# Mutations in a minibinder against a family I36 peptidase inhibitor

The target is a peptidase inhibitor family I36 protein from Micrococcaceae, possibly a single domain of it.

Target sequence: MRVFKAGLMTVAAAFAGIAGVATPAQAATGWDRCEVGYFCAFTGPNGTGVIAQYKVGDPDLSDGIGPTGMDDNIESIWNRTGSMWAVHRQIGGQQGWAMGAGAKLGYLGDFANRISVITRY

Starting binder sequence: QEENKLVNKKEAIKEVRKIAKELMPNSPFSVKGELQDGAILVILTIDIGDYLLAFAMPIKKKKDFKKFYKQFALLVKEIKKNQ

Here is the predicted structure of the unmutated complex.
Amino acid sequence: MRVFKAGLMTVAAAFAGIAGVATPAQAATGWDRCEVGYFCAFTGPNGTGVIAQYKVGDPDLSDGIGPTGMDDNIESIWNRTGSMWAVHRQIGGQQGWAMGAGAKLGYLGDFANRISVITRY
Amino acid sequence: QEENKLVNKKEAIKEVRKIAKELMPNSPFSVKGELQDGAILVILTIDIGDYLLAFAMPIKKKKDFKKFYKQFALLVKEIKKNQ
Repeated sequence: MRVFKAGLMTVAAAFAGIAGVATPAQAATGWDRCEVGYFCAFTGPNGTGVIAQYKVGDPDLSDGIGPTGMDDNIESIWNRTGSMWAVHRQIGGQQGWAMGAGAKLGYLGDFANRISVITRY
Repeated sequence: QEENKLVNKKEAIKEVRKIAKELMPNSPFSVKGELQDGAILVILTIDIGDYLLAFAMPIKKKKDFKKFYKQFALLVKEIKKNQ
């Protein structure tokens, strides 16, 4: 059974669109919002939803330092830096995904909406 | 040189398995490759005892294996620091 983030998906998809949900011209448009040289997190799958761009890690996405609204809300990621990065489910926790340069993950499986830490190596 | 030759899915998976065996010889692992934007997104999942750790990186040309090796080696170093 898949889990939906009803709040964010409803807000991002339904209210940005014309003639209902999922109009591409009105919804968050795609991966191209991620600029070269950034690690990008997105609140929807496949580069949709609200974007945050990082040059340095964020050891606590919930602490109001750096981009807001990303703690437990990230559903896709694109590493457009030349560095390796990792994301973790808990501050100080060891469970993580490592993303080498160029990694583009449209779906995060069990990590969707559970990431609280971003680290740059 | 040959470093600019394109890599297909089978080649990417084969070479990544070789890299994983070299750098983490005592850890079970699995490798998947998916076509993405003209490259192979490789996902290497490593069993480090307490949990599974995934490493993802695209491979398009043979020269990308050097970058894959370098960044995976960095990840291995970080894993060992925390054990």

All structures and binding outcomes here are computational predictions, and none has been measured.

1. What do F55H and Q71M do to the starting binder? They are predicted to impair binding severely. Originally, Phe55 in strand 3 rests against target Met84, Ala98 and Gly100, while Gln71 in helix 2 touches Met84 and hydrogen-bonds to the target backbone at Gly82 and Ala101. The candidate has no reliable pose. Histidine is more polar than phenylalanine and methionine lacks glutamine's amide, so either mutation could be responsible.

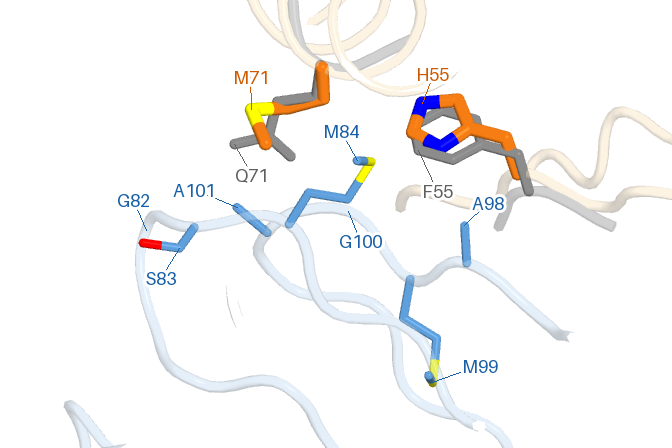
F55H and Q71M overlaid on the earlier pose, with old side chains gray, new ones orange and target residues, including Gly82, Met84 and Ala98, blue. The close-ups each come from a single predicted structure, whose polar contacts are dashed; some don't hold up in repeat predictions, and the text doesn't count them.

2. How does the starting binder respond to Q36D with A56H? The modelled interaction gets much weaker. Binder Gln36 normally hydrogen-bonds to the backbone of target Lys104, and binder Ala56 pairs backbone to backbone with target Ala98 and Gly100. Aspartate may be too short, or histidine may crowd the paired strands, but the candidate cannot be placed confidently enough to tell.

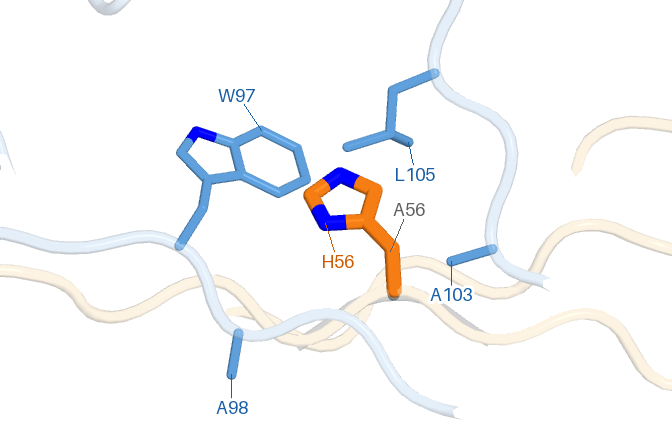
A56H overlaid on the earlier pose, beside target Trp97, Ala98, Ala103 and Leu105.

3. What follows from L41R and M57I? A large predicted loss follows, so the starting binder remains the current lead. Its Leu41 in strand 2 grazes target Lys104 and Leu105, and its Met57 lies against target Gly100. With no dependable new pose, charge repulsion near Lys104 and an awkward fit for branched isoleucine are only possibilities.

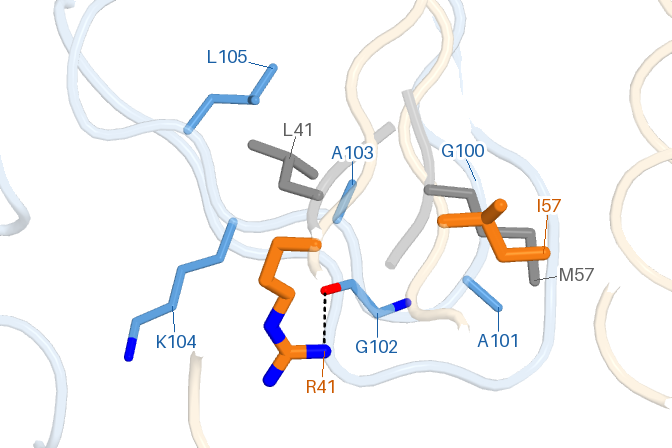
L41R and M57I with the target stretch from Gly100 to Leu105.

4. How does a candidate carrying E34H and M57F fare? It is predicted to improve binding and becomes the current lead. Binder position 34 makes no lasting target contact with either residue. Phe57 keeps methionine's contact with target Gly100, and neighboring binder Pro58 gains one with target Ala101. A flat ring may sit well over glycine, though neither mutation is tested alone.

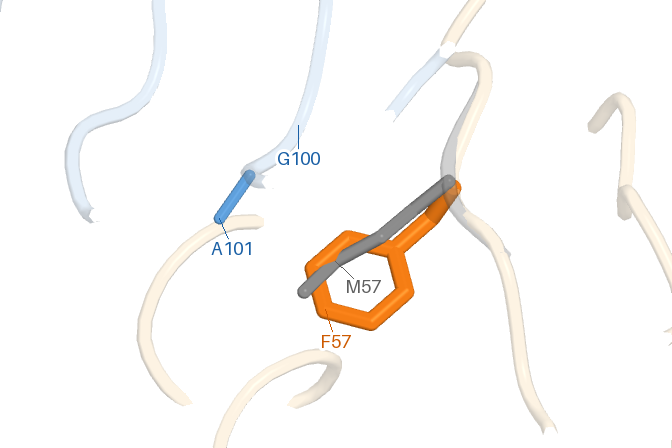
M57F near target Gly100 and Ala101, with the old binder overlaid on the new pose.

5. What is the effect of L35Y? Predicted binding is essentially unchanged, and the mutation is not kept. Neither leucine nor tyrosine at this strand 1 position steadily engages the target, which probably explains the indifference.

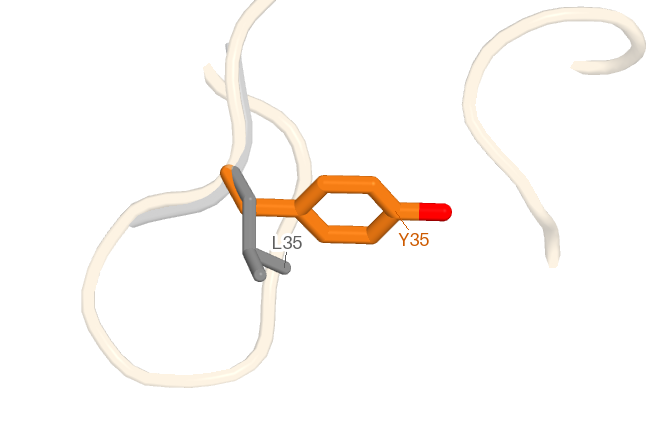
L35Y, with no target residue close enough to be drawn.

6. What happens when Q36V accompanies F55L? The modelled interaction becomes far weaker. The binder shifts, Val36 gives up glutamine's hold on target Lys104, and Leu55 loses the ring's contacts with target Met84, Ala98 and Gly100. Binder Ala56 also parts from target Trp97. Removing both an amide and a broad aromatic surface plausibly loosens two anchors at once.

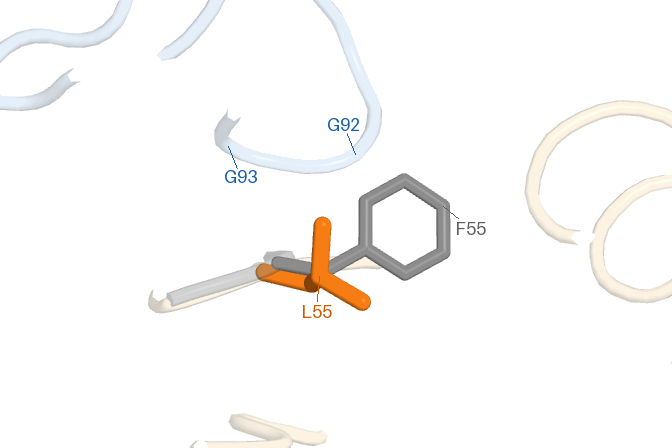
F55L near target Gly92 and Gly93, with the old binder overlaid on the new pose.

7. Where do Q36E and A54V leave the interaction? They bring a predicted loss. Binder Glu36 only brushes target Lys104 and lacks the backbone hydrogen bond, suggesting that an opposite charge is no substitute for the amide. Binder Val54 retains alanine's contact with target Trp97 and its backbone bond to Ala98. The pose shifts, however: binder Asp37 settles against Lys104, while binder Ile43 and Ala56 lose Trp97. Either mutation could cause this.

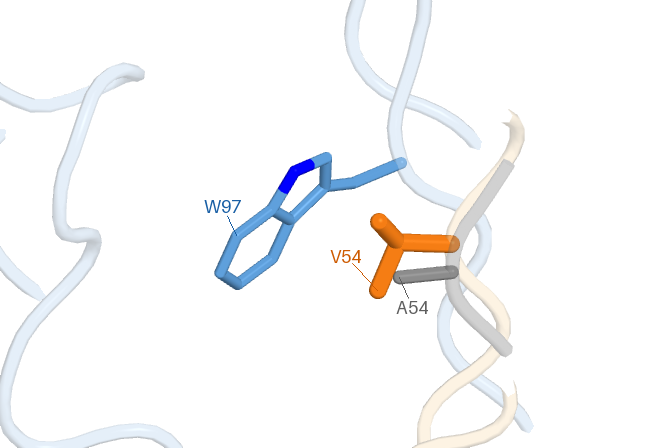
A54V beside target Trp97.

8. How do L35S and Y51F compare with the current lead? Modelled binding stays about level, and neither is adopted. Binder position 35 still has no stable contact. In a binder loop, Tyr51 lies against target Gln95, and Phe51 meets both Gln94 and Gln95, so the hydroxyl appears dispensable here.

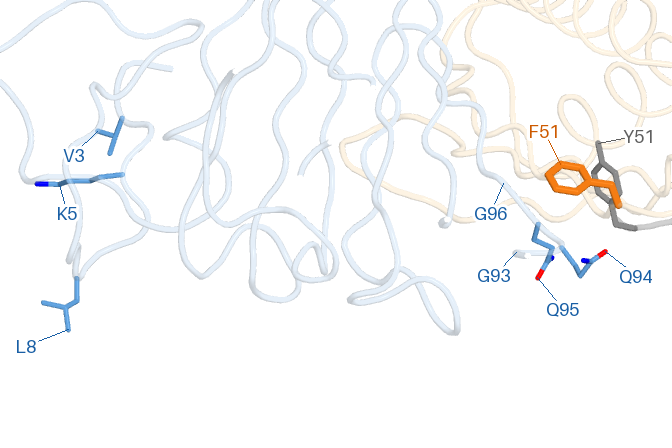
Y51F with nearby target residues, including Gln94, Gln95 and Gly96.

9. What does Q71N do on its own? It is predicted to impair binding greatly, and no trustworthy pose emerges. Asparagine keeps the amide but is one methylene shorter. Binder Gln71 therefore seems to need its full length to bridge the target backbone at Gly82 and Ala101 while lying against Met84.

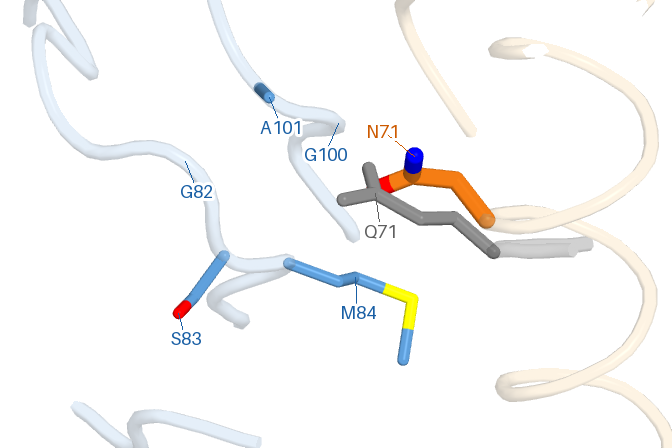
Q71N among target Gly82, Ser83, Met84, Gly100 and Ala101.

10. What comes of pairing Q36L with D37E? The modelled interaction gets weaker. Binder Glu37 preserves the loop's salt bridge to target Lys104 and adds close contact with it. Binder Leu36, however, only skims that lysine, its side chain cannot hydrogen-bond, and the pose moves. The missing glutamine bond is the likelier cause, although it is not isolated.

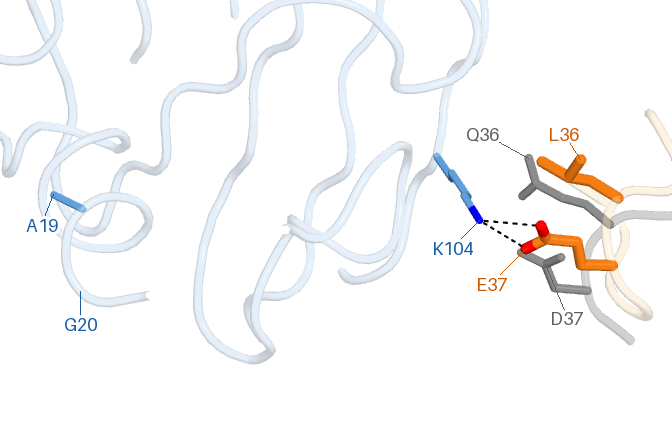
Q36L and D37E near target Lys104, Ala19 and Gly20.

11. How does the binder take K32L with Q71V? The predicted loss is large, and the candidate's placement is uncertain. Binder Lys32 has no regular target partner, so suspicion falls mainly on Val71, which is short, nonpolar and unable to reproduce glutamine's bonds to target Gly82 and Ala101.

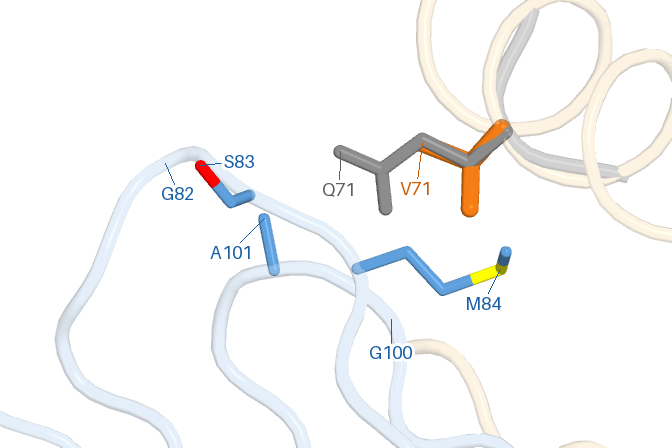
Q71V overlaid on the earlier pose, near target Gly82, Met84 and Ala101.

12. What does L52M change? Predicted binding hardly moves, and the current lead stands. Binder Leu52 in strand 3 has no persistent target contact, and methionine only just reaches target Gly96, apparently too faintly to matter.

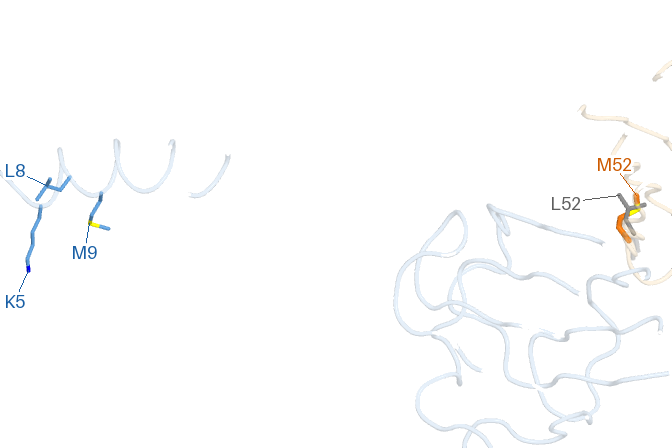
L52M with target Lys5, Leu8 and Met9.

13. What results from F57M together with K67T? The modelled interaction gets stronger, making this candidate the current lead, with His34 retained. The restored Met57 contacts target Gly100 as phenylalanine does, and Thr67 in helix 2 grazes target Ala101 as lysine does. Binder Tyr51 gains a hydrogen bond to the backbone of target Gln94, while binder Pro58 loses Ala101. These contacts do not clearly explain the gain, but a ring at position 57 is evidently not required.

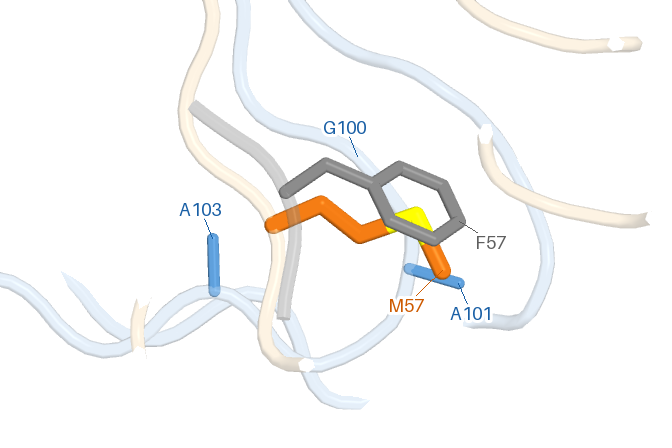
F57M beside target Gly100, Ala101 and Ala103.

14. How do L74V and E78P in helix 2 affect binding? The prediction is about the same, and neither is carried forward. Val74 keeps leucine's contact with target Met84 and picks up target Tyr121, which binder position 78 releases on becoming proline. Binder Ala56 gains target Leu105, while binder Tyr51 loses its bond to target Gln94 and binder Leu53 leaves target Gly96. The changes may roughly cancel.

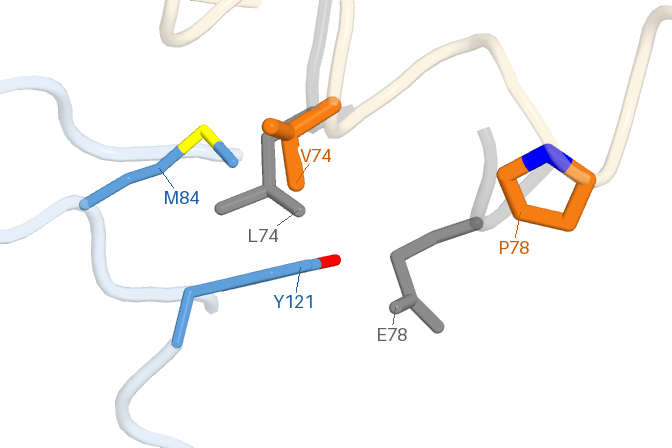
L74V and E78P with target Met84 and Tyr121.

15. What do H34V and Q36Y do in strand 1? Together they are predicted to impair binding sharply. Binder position 34 remains without a steady contact. Tyr36 still leans on target Lys104 but lacks glutamine's bond to its backbone. New packing, of binder Asp37 against Lys104 and binder Ala56 against target Leu105, seemingly cannot compensate, although an indirect effect of H34V remains possible.

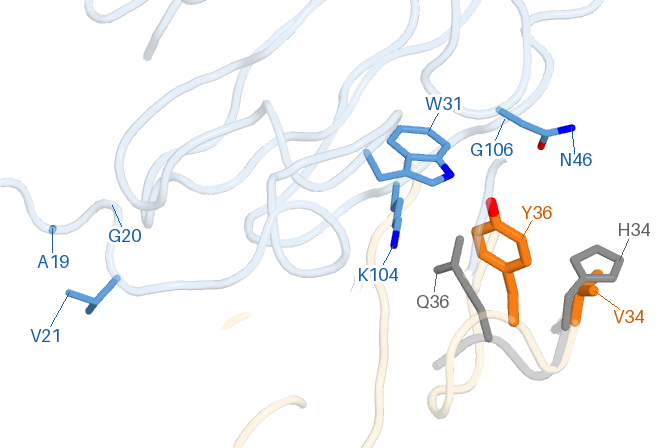
H34V and Q36Y with target residues including Trp31, Asn46 and Lys104.

16. What is the outcome of A54P in strand 3? It gives a predicted gain, and the candidate becomes the current lead. Like alanine, Pro54 sits against target Trp97 and shares a backbone hydrogen bond with target Ala98, which proline can accept through its carbonyl. Binder Ala56 also gains contact with target Leu105. The proline ring may hold the strand in a shape suited to pairing while fitting against the tryptophan.

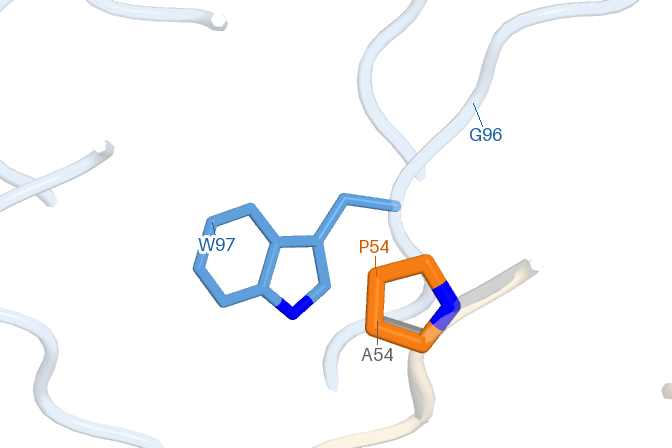
A54P beside target Gly96 and Trp97.

17. How does Q71Y fare? The modelled interaction is much weaker. Binder Tyr71 keeps a hydrogen bond to the backbone of target Gly82 and presses against Ser83, Met84 and Ala101, but the bond to Ala101 disappears. Extra packing appears to be a poor exchange for an amide that links two stretches of target backbone.

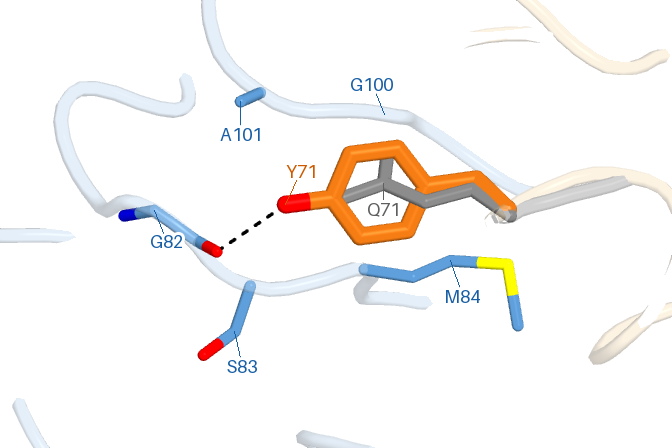
Q71Y near target Gly82, Ser83, Met84 and Ala101, with the old binder overlaid on the new pose.

18. What happens with T67E? Predicted binding holds steady, and Thr67 stays. A glancing contact with target Ala101 gives way to an equally faint one with target Gly82, suggesting a peripheral position that can accommodate a charge.

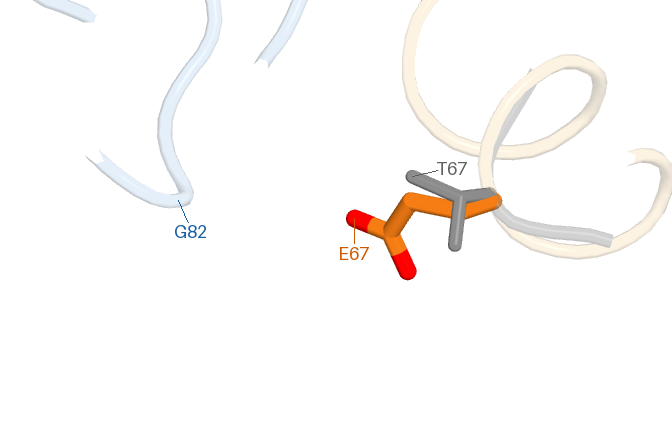
T67E near target Gly82, with the old binder overlaid on the new pose.

19. What effect does Y51T have? The modelled interaction is about as strong as before, and the mutation is not kept. Binder Tyr51 lies against target Gln94 and Gln95 and hydrogen-bonds to the Gln94 backbone, whereas threonine scarcely reaches either. These loop contacts probably contribute little.

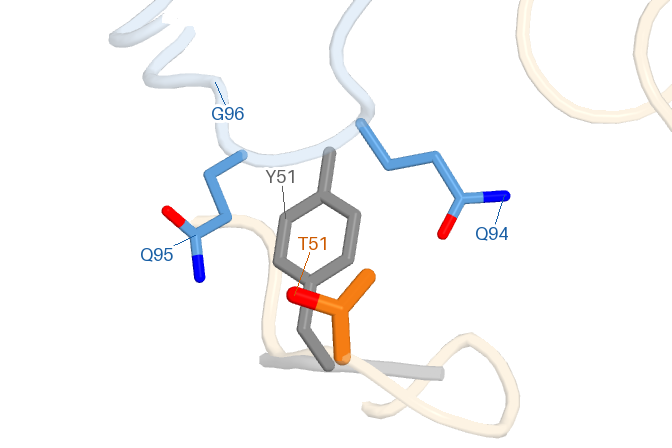
Y51T beside target Gln94, Gln95 and Gly96.

The best design overall is candidate 16, which differs from the start by E34H, A54P and K67T. It is predicted to bind far better than the starting binder, and its interface is modelled with confidence.

Final binder sequence: QEENKLVNKKEAIKEVRKIAKELMPNSPFSVKGHLQDGAILVILTIDIGDYLLPFAMPIKKKKDFKTFYKQFALLVKEIKKNQ

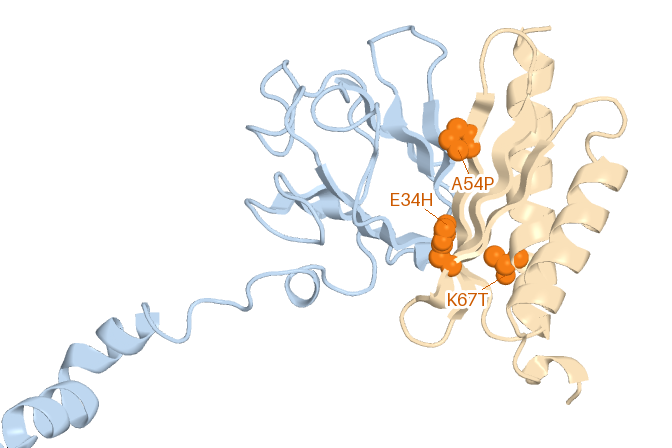
The final complex, with the target pale blue, the binder pale orange and the side chains from E34H, A54P and K67T as orange spheres.

The predictions favor a binder whose strand 3 pairs with the target backbone at Ala98 and Gly100 through binder positions 54 and 56. Proline is preferred at 54, against target Trp97, and is the only mutation to give a predicted gain by itself. The best design combines it with aromatic Phe55 and small Ala56. Binder Phe55, Leu74 and Leu75 form a nonpolar cluster around target Met84, and either methionine or phenylalanine at binder position 57 can cover target Gly100.

They also favor two binder glutamines that hydrogen-bond to the target backbone: Gln71 to Gly82 and Ala101, and Gln36 to Lys104, supported by a salt bridge from an acidic residue at binder position 37. Replacing Gln71 is the clearest thing to avoid, since both a shorter amide and a larger aromatic side chain cause large predicted losses alone. Replacing Gln36 or Phe55, or introducing Arg41, Val54, His56 or Ile57, also looks unfavorable, though that evidence comes only from paired mutations. Binder positions 35, 51, 52, 67, 74 and 78 show room for variation with little predicted cost.